The starting design is an 85-residue helical minibinder that sits against a largely helical, hydrophobic surface of ethanolamine kinase from Haematococcus lacustris.

Target sequence: MAEDAAVKEMGQPPGAESQDVPAVLSDAQLDKLCAEADLFALVSHTFWGIWALVQARYSPIDFDYLEYSAMRWREYHRRKPDTFTAAKQAFLPAA

Starting binder: QMSLGQKAFEFLAEFADKIDNSPDISAAINAAIKNDGDDDDDFDDDIIEEIVSMFEMMLESDAFREFFPGFSDDFFDRFLAFRRR

In silico complex, binder last:
Amino acid sequence: MAEDAAVKEMGQPPGAESQDVPAVLSDAQLDKLCAEADLFALVSHTFWGIWALVQARYSPIDFDYLEYSAMRWREYHRRKPDTFTAAKQAFLPAA
Amino acid sequence: QMSLGQKAFEFLAEFADKIDNSPDISAAINAAIKNDGDDDDDFDDDIIEEIVSMFEMMLESDAFREFFPGFSDDFFDRFLAFRRR
């Protein structure tokens, strides 16, 4: 699946390029990487969502900044519960 | 030994908490989501000042600069000059 998409053909990242020869990364390592990627995506949604609210007020440009902000905030709300749950599991040791 | 993922999570948790504790910001976001934000009355000065303050907090965060190291100082200068404070 993802492996098929990325793997042997890549001429690509060595990373372990494909480095992810099976069994090299544990499930916990994969969960942490996914949680991190999801956190960055969520940061991006909040950043552009707020930026667009500012632009809607102040920008003279004829662009639907409110609709753009709405798209980012809908995605933020959609992703937030799972992203935070995964982050708590990945980055908050047994507190 | 805080990883970049931990920094992002702490940033987002603090940021989400500020949104949840600001009825005016939450209302502006909800208005935008409903596509009702075409009305001028949705953005009175107090709401706009809170929104701008949150955006400045993002831009000044050490963690944020690590997330997006490619943002130029010109981007920050344009925003700060745009906002008079």

All structures and binding outcomes here are predicted rather than measured. The binder's first helix lays Phe9 and Leu12 against target Leu39 and Phe84, and its second meets target Trp73. The later helices gather around target Phe47, and binder Asp45 forms a salt bridge with target Arg57. Below, residues belong to the binder unless marked as the target's.

The Leu12Val, Ala32Arg mutant is predicted to bind worse than the starting baseline. It has no reliable pose, so the cause is uncertain. Valine may fall short of target Leu39, Leu42, Val43 and Phe84, which leucine reaches, or arginine may crowd the space beside target Leu66 and Ala70.

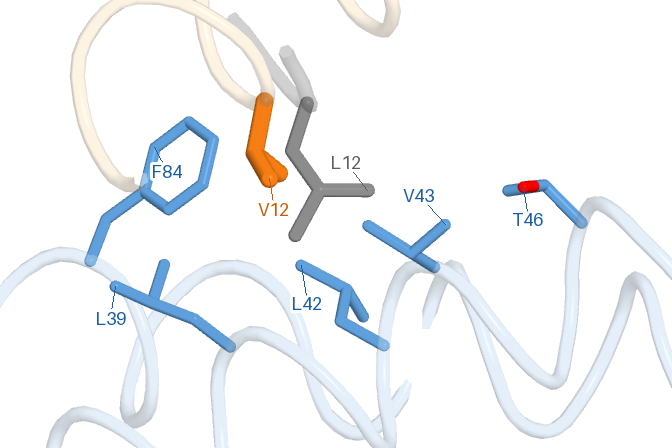
Leu12Val near target Leu39, Leu42, Val43 and Phe84, with the old side chain gray, the new one orange and target residues blue. Dashes in these pictures mark polar contacts in a single prediction; the description keeps to bonds found in a majority of the models.

Phe9Thr with Ile33Ala is computed to be unfavorable. In the baseline, Phe9 nestles among target Leu39, Phe84, Ala87, Lys88 and Leu92, while Ile33 rests on target Trp73 and Arg74. The mutant cannot be placed with confidence, plausibly because both mutations remove nonpolar surface.

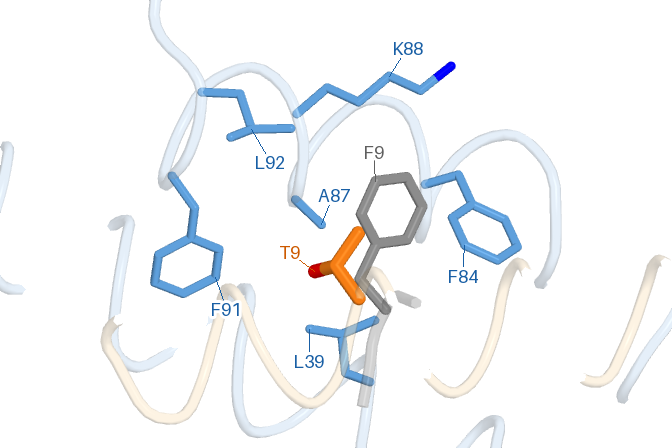
Phe9Thr among target Leu39, Phe84, Ala87 and Lys88.

Combining Ile48Arg and Phe71Tyr gives a far poorer predicted binder, with no dependable pose. Arginine could be repelled by target Arg57, which Ile48 contacts along with target Tyr58, and tyrosine could bury a hydroxyl near target Phe47. Their effects cannot be separated.

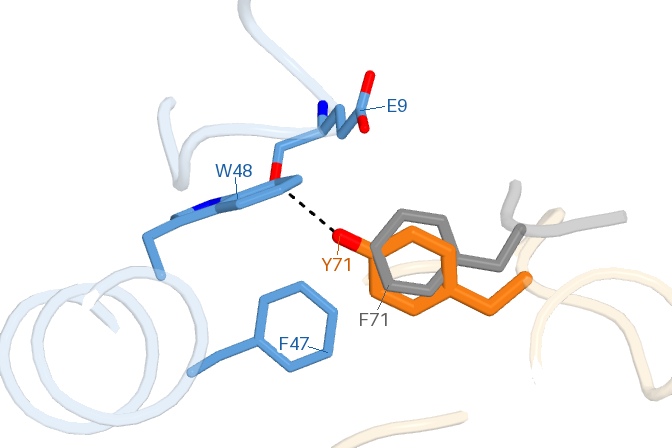
Phe71Tyr beside target Phe47 and Trp48.

Phe55Leu is predicted to bind better and becomes the baseline. This third-helix position keeps its contacts with target Phe47 and Ile50 and trades target Trp51 for Val54. The smaller, branched side chain may fit this hydrophobic patch more comfortably than a rigid ring.

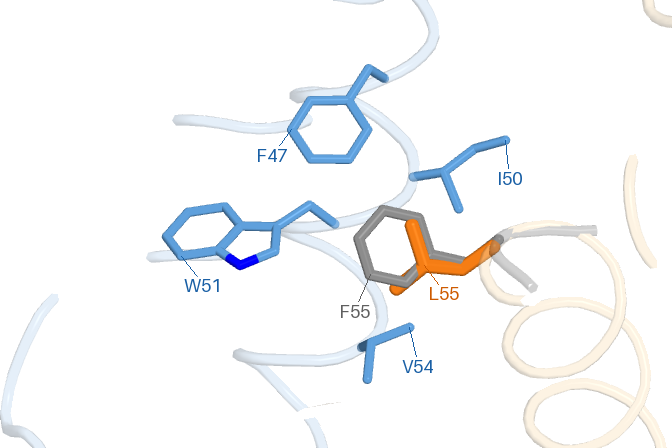
Phe55Leu with target Phe47, Ile50, Trp51 and Val54.

The Phe9Trp, Ile51Trp mutant is a poorer predicted binder. Trp9 keeps the phenylalanine's partners and adds target Leu92, and Trp51 extends from target Leu53 to Ile50 and Val54. However, Leu12 loses target Leu39, suggesting that the extra bulk disturbs neighboring packing.

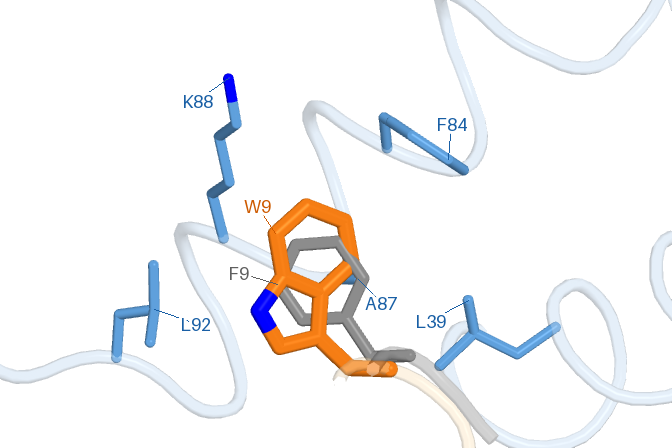
Phe9Trp among target Leu39, Phe84, Lys88 and Leu92.

Met54Phe with Phe67Glu is computed to be strongly unfavorable. Position 54, previously without a stable partner, only grazes target Ile50. Glu67 retains target Phe40 but loses target Val43, as does Phe68, and Val52 and Leu55 both leave target Val54. A carboxylate on this nonpolar surface is a likely, though unisolated, cause.

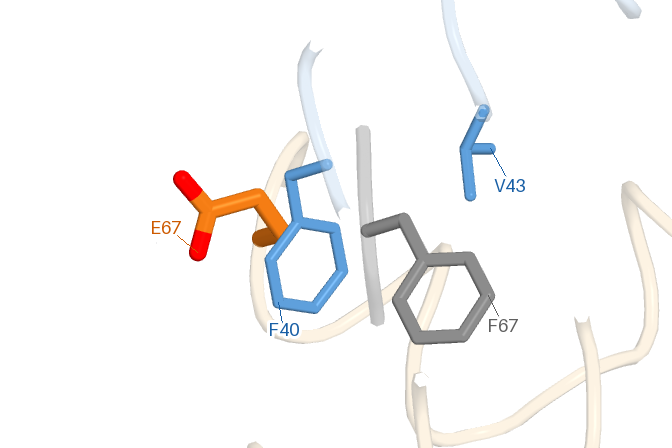
Phe67Glu beside target Phe40 and Val43.

Ala32Val and Phe43Ile together make a better predicted binder, and both are carried forward. Valine turns alanine's glancing contacts into close packing against target Leu66, Ser69 and Ala70. Loop residue Phe43 has no lasting contact in the baseline, whereas Ile43 meets target Leu53 and makes a backbone hydrogen bond to target Arg57. Either gain may outweigh Ile48's loss of target Tyr58.

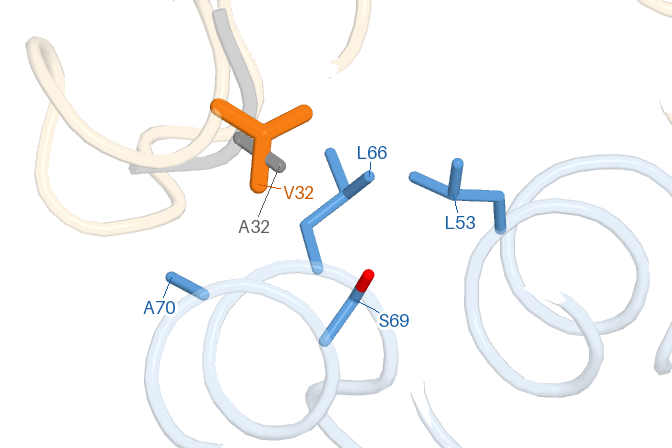
Ala32Val with target Leu53, Leu66, Ser69 and Ala70.

Phe82Tyr leaves predicted binding about the same and is not kept. Phenylalanine in the fifth helix lies against target Tyr58, Ser59 and Pro60, while tyrosine only brushes Tyr58, suggesting that this patch contributes little.

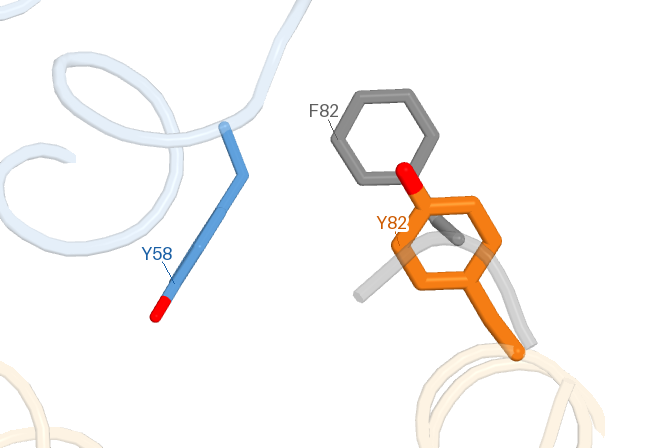
Phe82Tyr near target Tyr58, with the old binder overlaid on the new pose.

The Leu4Lys, Gly5His mutant is predicted to bind far worse. His5 engages target Glu36 and Phe91 more closely than glycine does, hydrogen bonding to the glutamate. Yet Lys4 and Ala8 lose target Phe40, and Phe67 loses target Val43. The new bond apparently cannot make up for the lost hydrophobic cover.

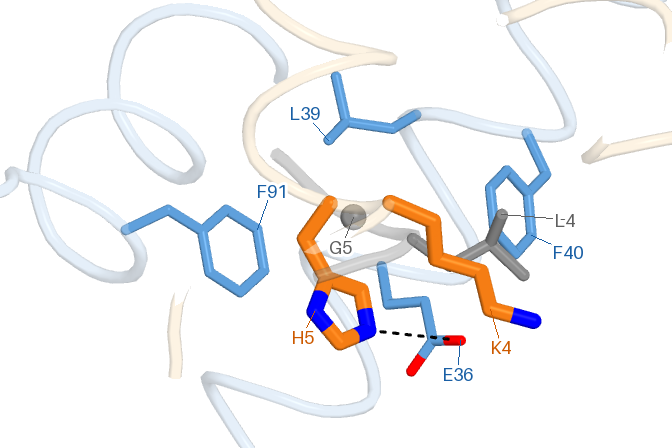
Leu4Lys and Gly5His with target Glu36, Leu39, Phe40 and Phe91.

Ile48Met with Phe82Leu is computed to be roughly neutral, so the baseline stands. Methionine keeps target Arg57 and adds target Val54 and Tyr58, while Leu82 loosens the contact around target Pro60. The changes may cancel, or each may matter little.

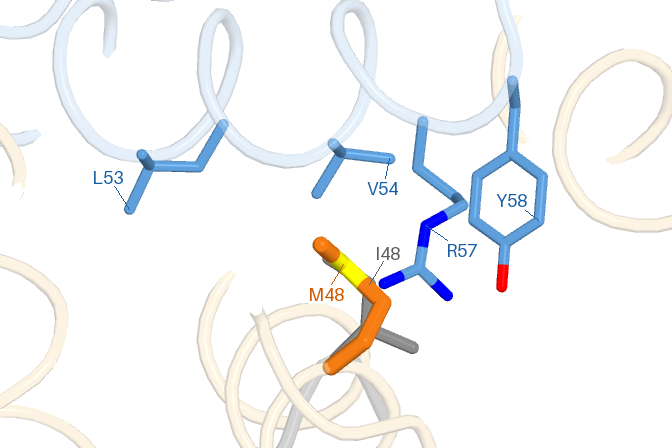
Ile48Met beside target Leu53, Val54, Arg57 and Tyr58.

Pairing Leu4Asp with Ile33Lys yields a much poorer predicted binder. Asp4 gives up target Phe40 and sits near target Glu36, where like charges probably repel. Lys33 keeps target Trp73 but shifts its packing and hydrogen bonding from target Arg74 to His77. Although Val32 gains target Leu53, contacts with target Leu39, Thr46 and Phe91 are lost elsewhere.

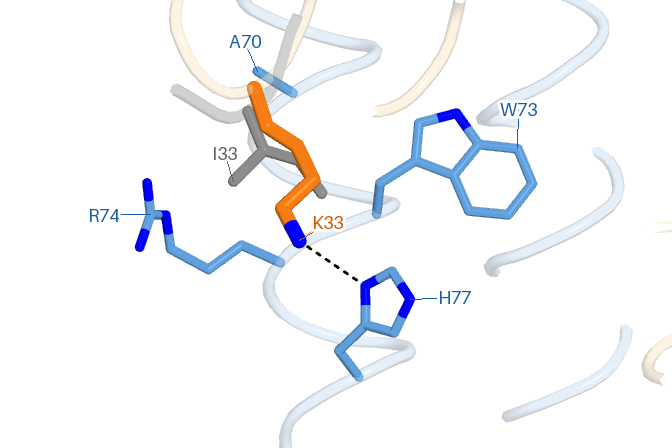
Ile33Lys with target Ala70, Trp73, Arg74 and His77.

Ala8Arg is predicted to bind worse. It exchanges alanine's contact with target Phe40 for a salt bridge to target Glu36. The first helix gains other contacts, including a bridge from Asp20 to target Lys80, but Leu4 loses target Phe40 and Leu12 loses target Leu39. Snug nonpolar packing seems to count for more here than charge pairing.

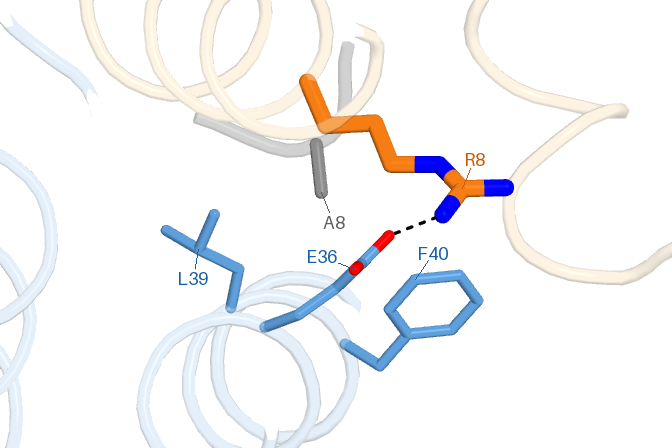
Ala8Arg near target Glu36, Leu39 and Phe40.

Phe9Asp is computed to be unfavorable. Of the pocket that surrounds the ring, aspartate keeps only a faint contact with target Phe84. Elsewhere, contacts with target Trp51 and Tyr58 appear and others with target Arg74 and Phe91 disappear. A short, charged side chain probably leaves the hydrophobic pocket unfilled.

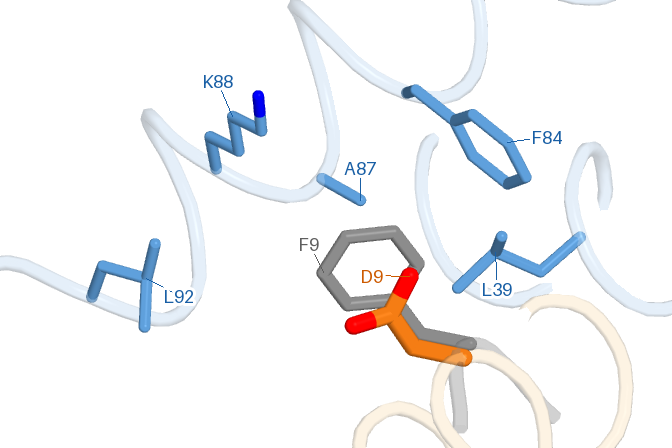
Phe9Asp among target Leu39, Phe84, Ala87 and Leu92.

With Asp39Asn, predicted binding is essentially unchanged, and the baseline stays. Either loop residue only skims target Leu66, so the charge appears unimportant.

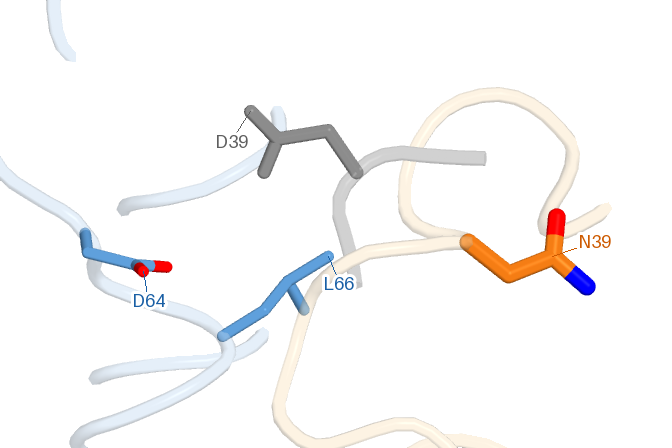
Asp39Asn near target Asp64 and Leu66.

The Ala63Phe, Phe82Leu mutant is predicted to bind better and becomes the baseline. Ala63 in the fourth helix has no consistent partner, but Phe63 covers target Phe40 and Val43. Phe64 and Phe67 relinquish that valine, Phe68 leaves target Ser44, and Leu4 gains target Glu36. Leu82 has only light contact with target Tyr58 and Pro60, making the new ring the likelier contributor, although it is not tested alone.

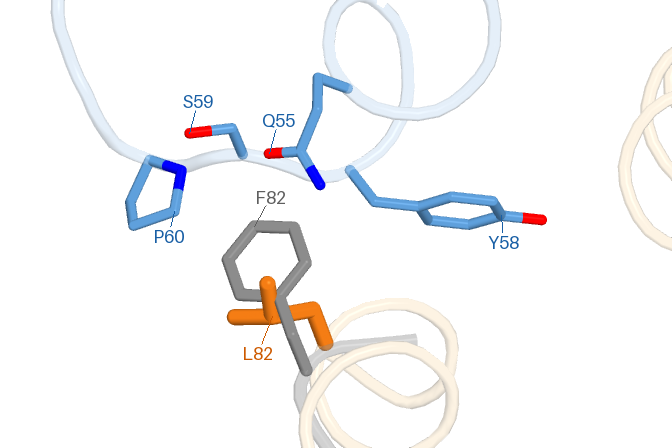
Phe82Leu beside target Gln55, Tyr58, Ser59 and Pro60.

Asp24Gly with Arg78Tyr gives a comparable predicted binder and is not adopted. Neither original residue holds a target contact, Gly24 adds none, and Tyr78 merely grazes target Gln55, consistent with both positions being peripheral.

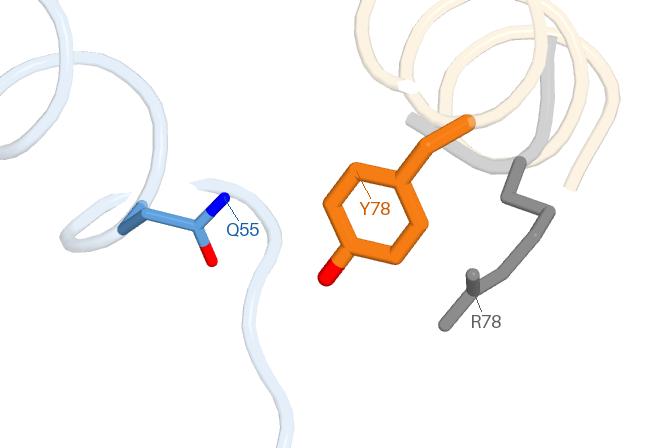
Arg78Tyr near target Gln55.

Phe75His is computed to be about neutral and is not kept. Histidine loses the phenylalanine's contact with target Trp51, which therefore seems dispensable.

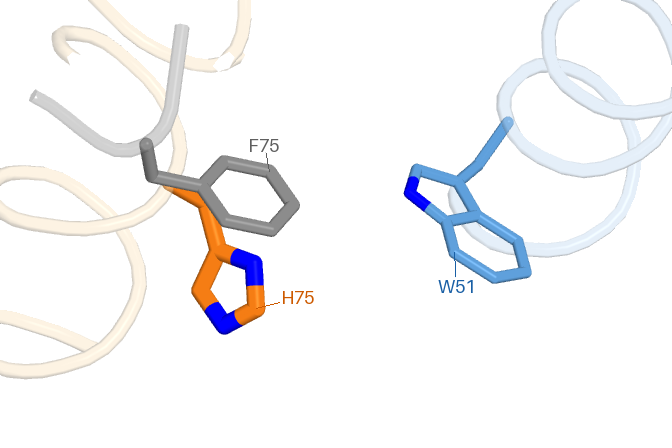
Phe75His beside target Trp51.

The best design carries Ala32Val, Phe43Ile, Phe55Leu, Ala63Phe and Phe82Leu. It has a confidently modelled interface and is predicted to bind far better than the start.

Final binder: QMSLGQKAFEFLAEFADKIDNSPDISAAINAVIKNDGDDDDDIDDDIIEEIVSMLEMMLESDFFREFFPGFSDDFFDRFLALRRR

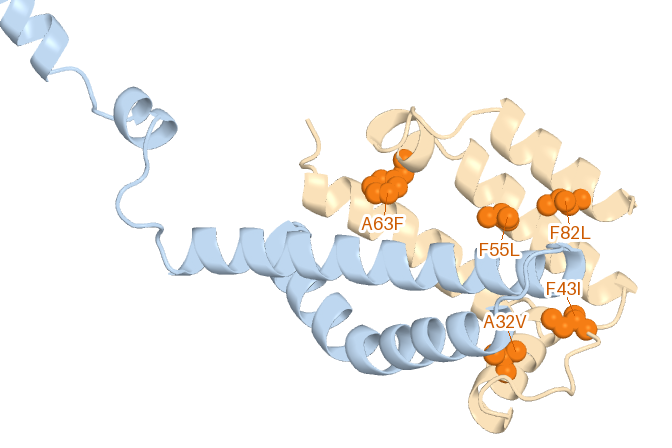
The final complex, with the target pale blue, the binder pale orange and side chains that differ from the start as orange spheres.

Against this target, the predictions favor nonpolar side chains sized to each site. Leucine is preferred to phenylalanine at position 55, against target Phe47, Ile50 and Val54. Phe9 suits the pocket around target Phe84, and a small Ala8 suits target Phe40. Evidence from paired mutations also supports Val32 against target Leu66 and Ala70, Ile43 near target Arg57, and Phe63 over target Phe40 and Val43, along with keeping Leu4, Leu12, Ile33 and Phe67. Positions 24, 39, 75, 78 and 82 tolerate the substitutions tried.

The predictions disfavor charge at positions 8 and 9, even when it forms a salt bridge, and probably at 4, 48 and 67 as well. They also disfavor tryptophans at 9 and 51 together, where added bulk makes more contact yet a poorer predicted binder.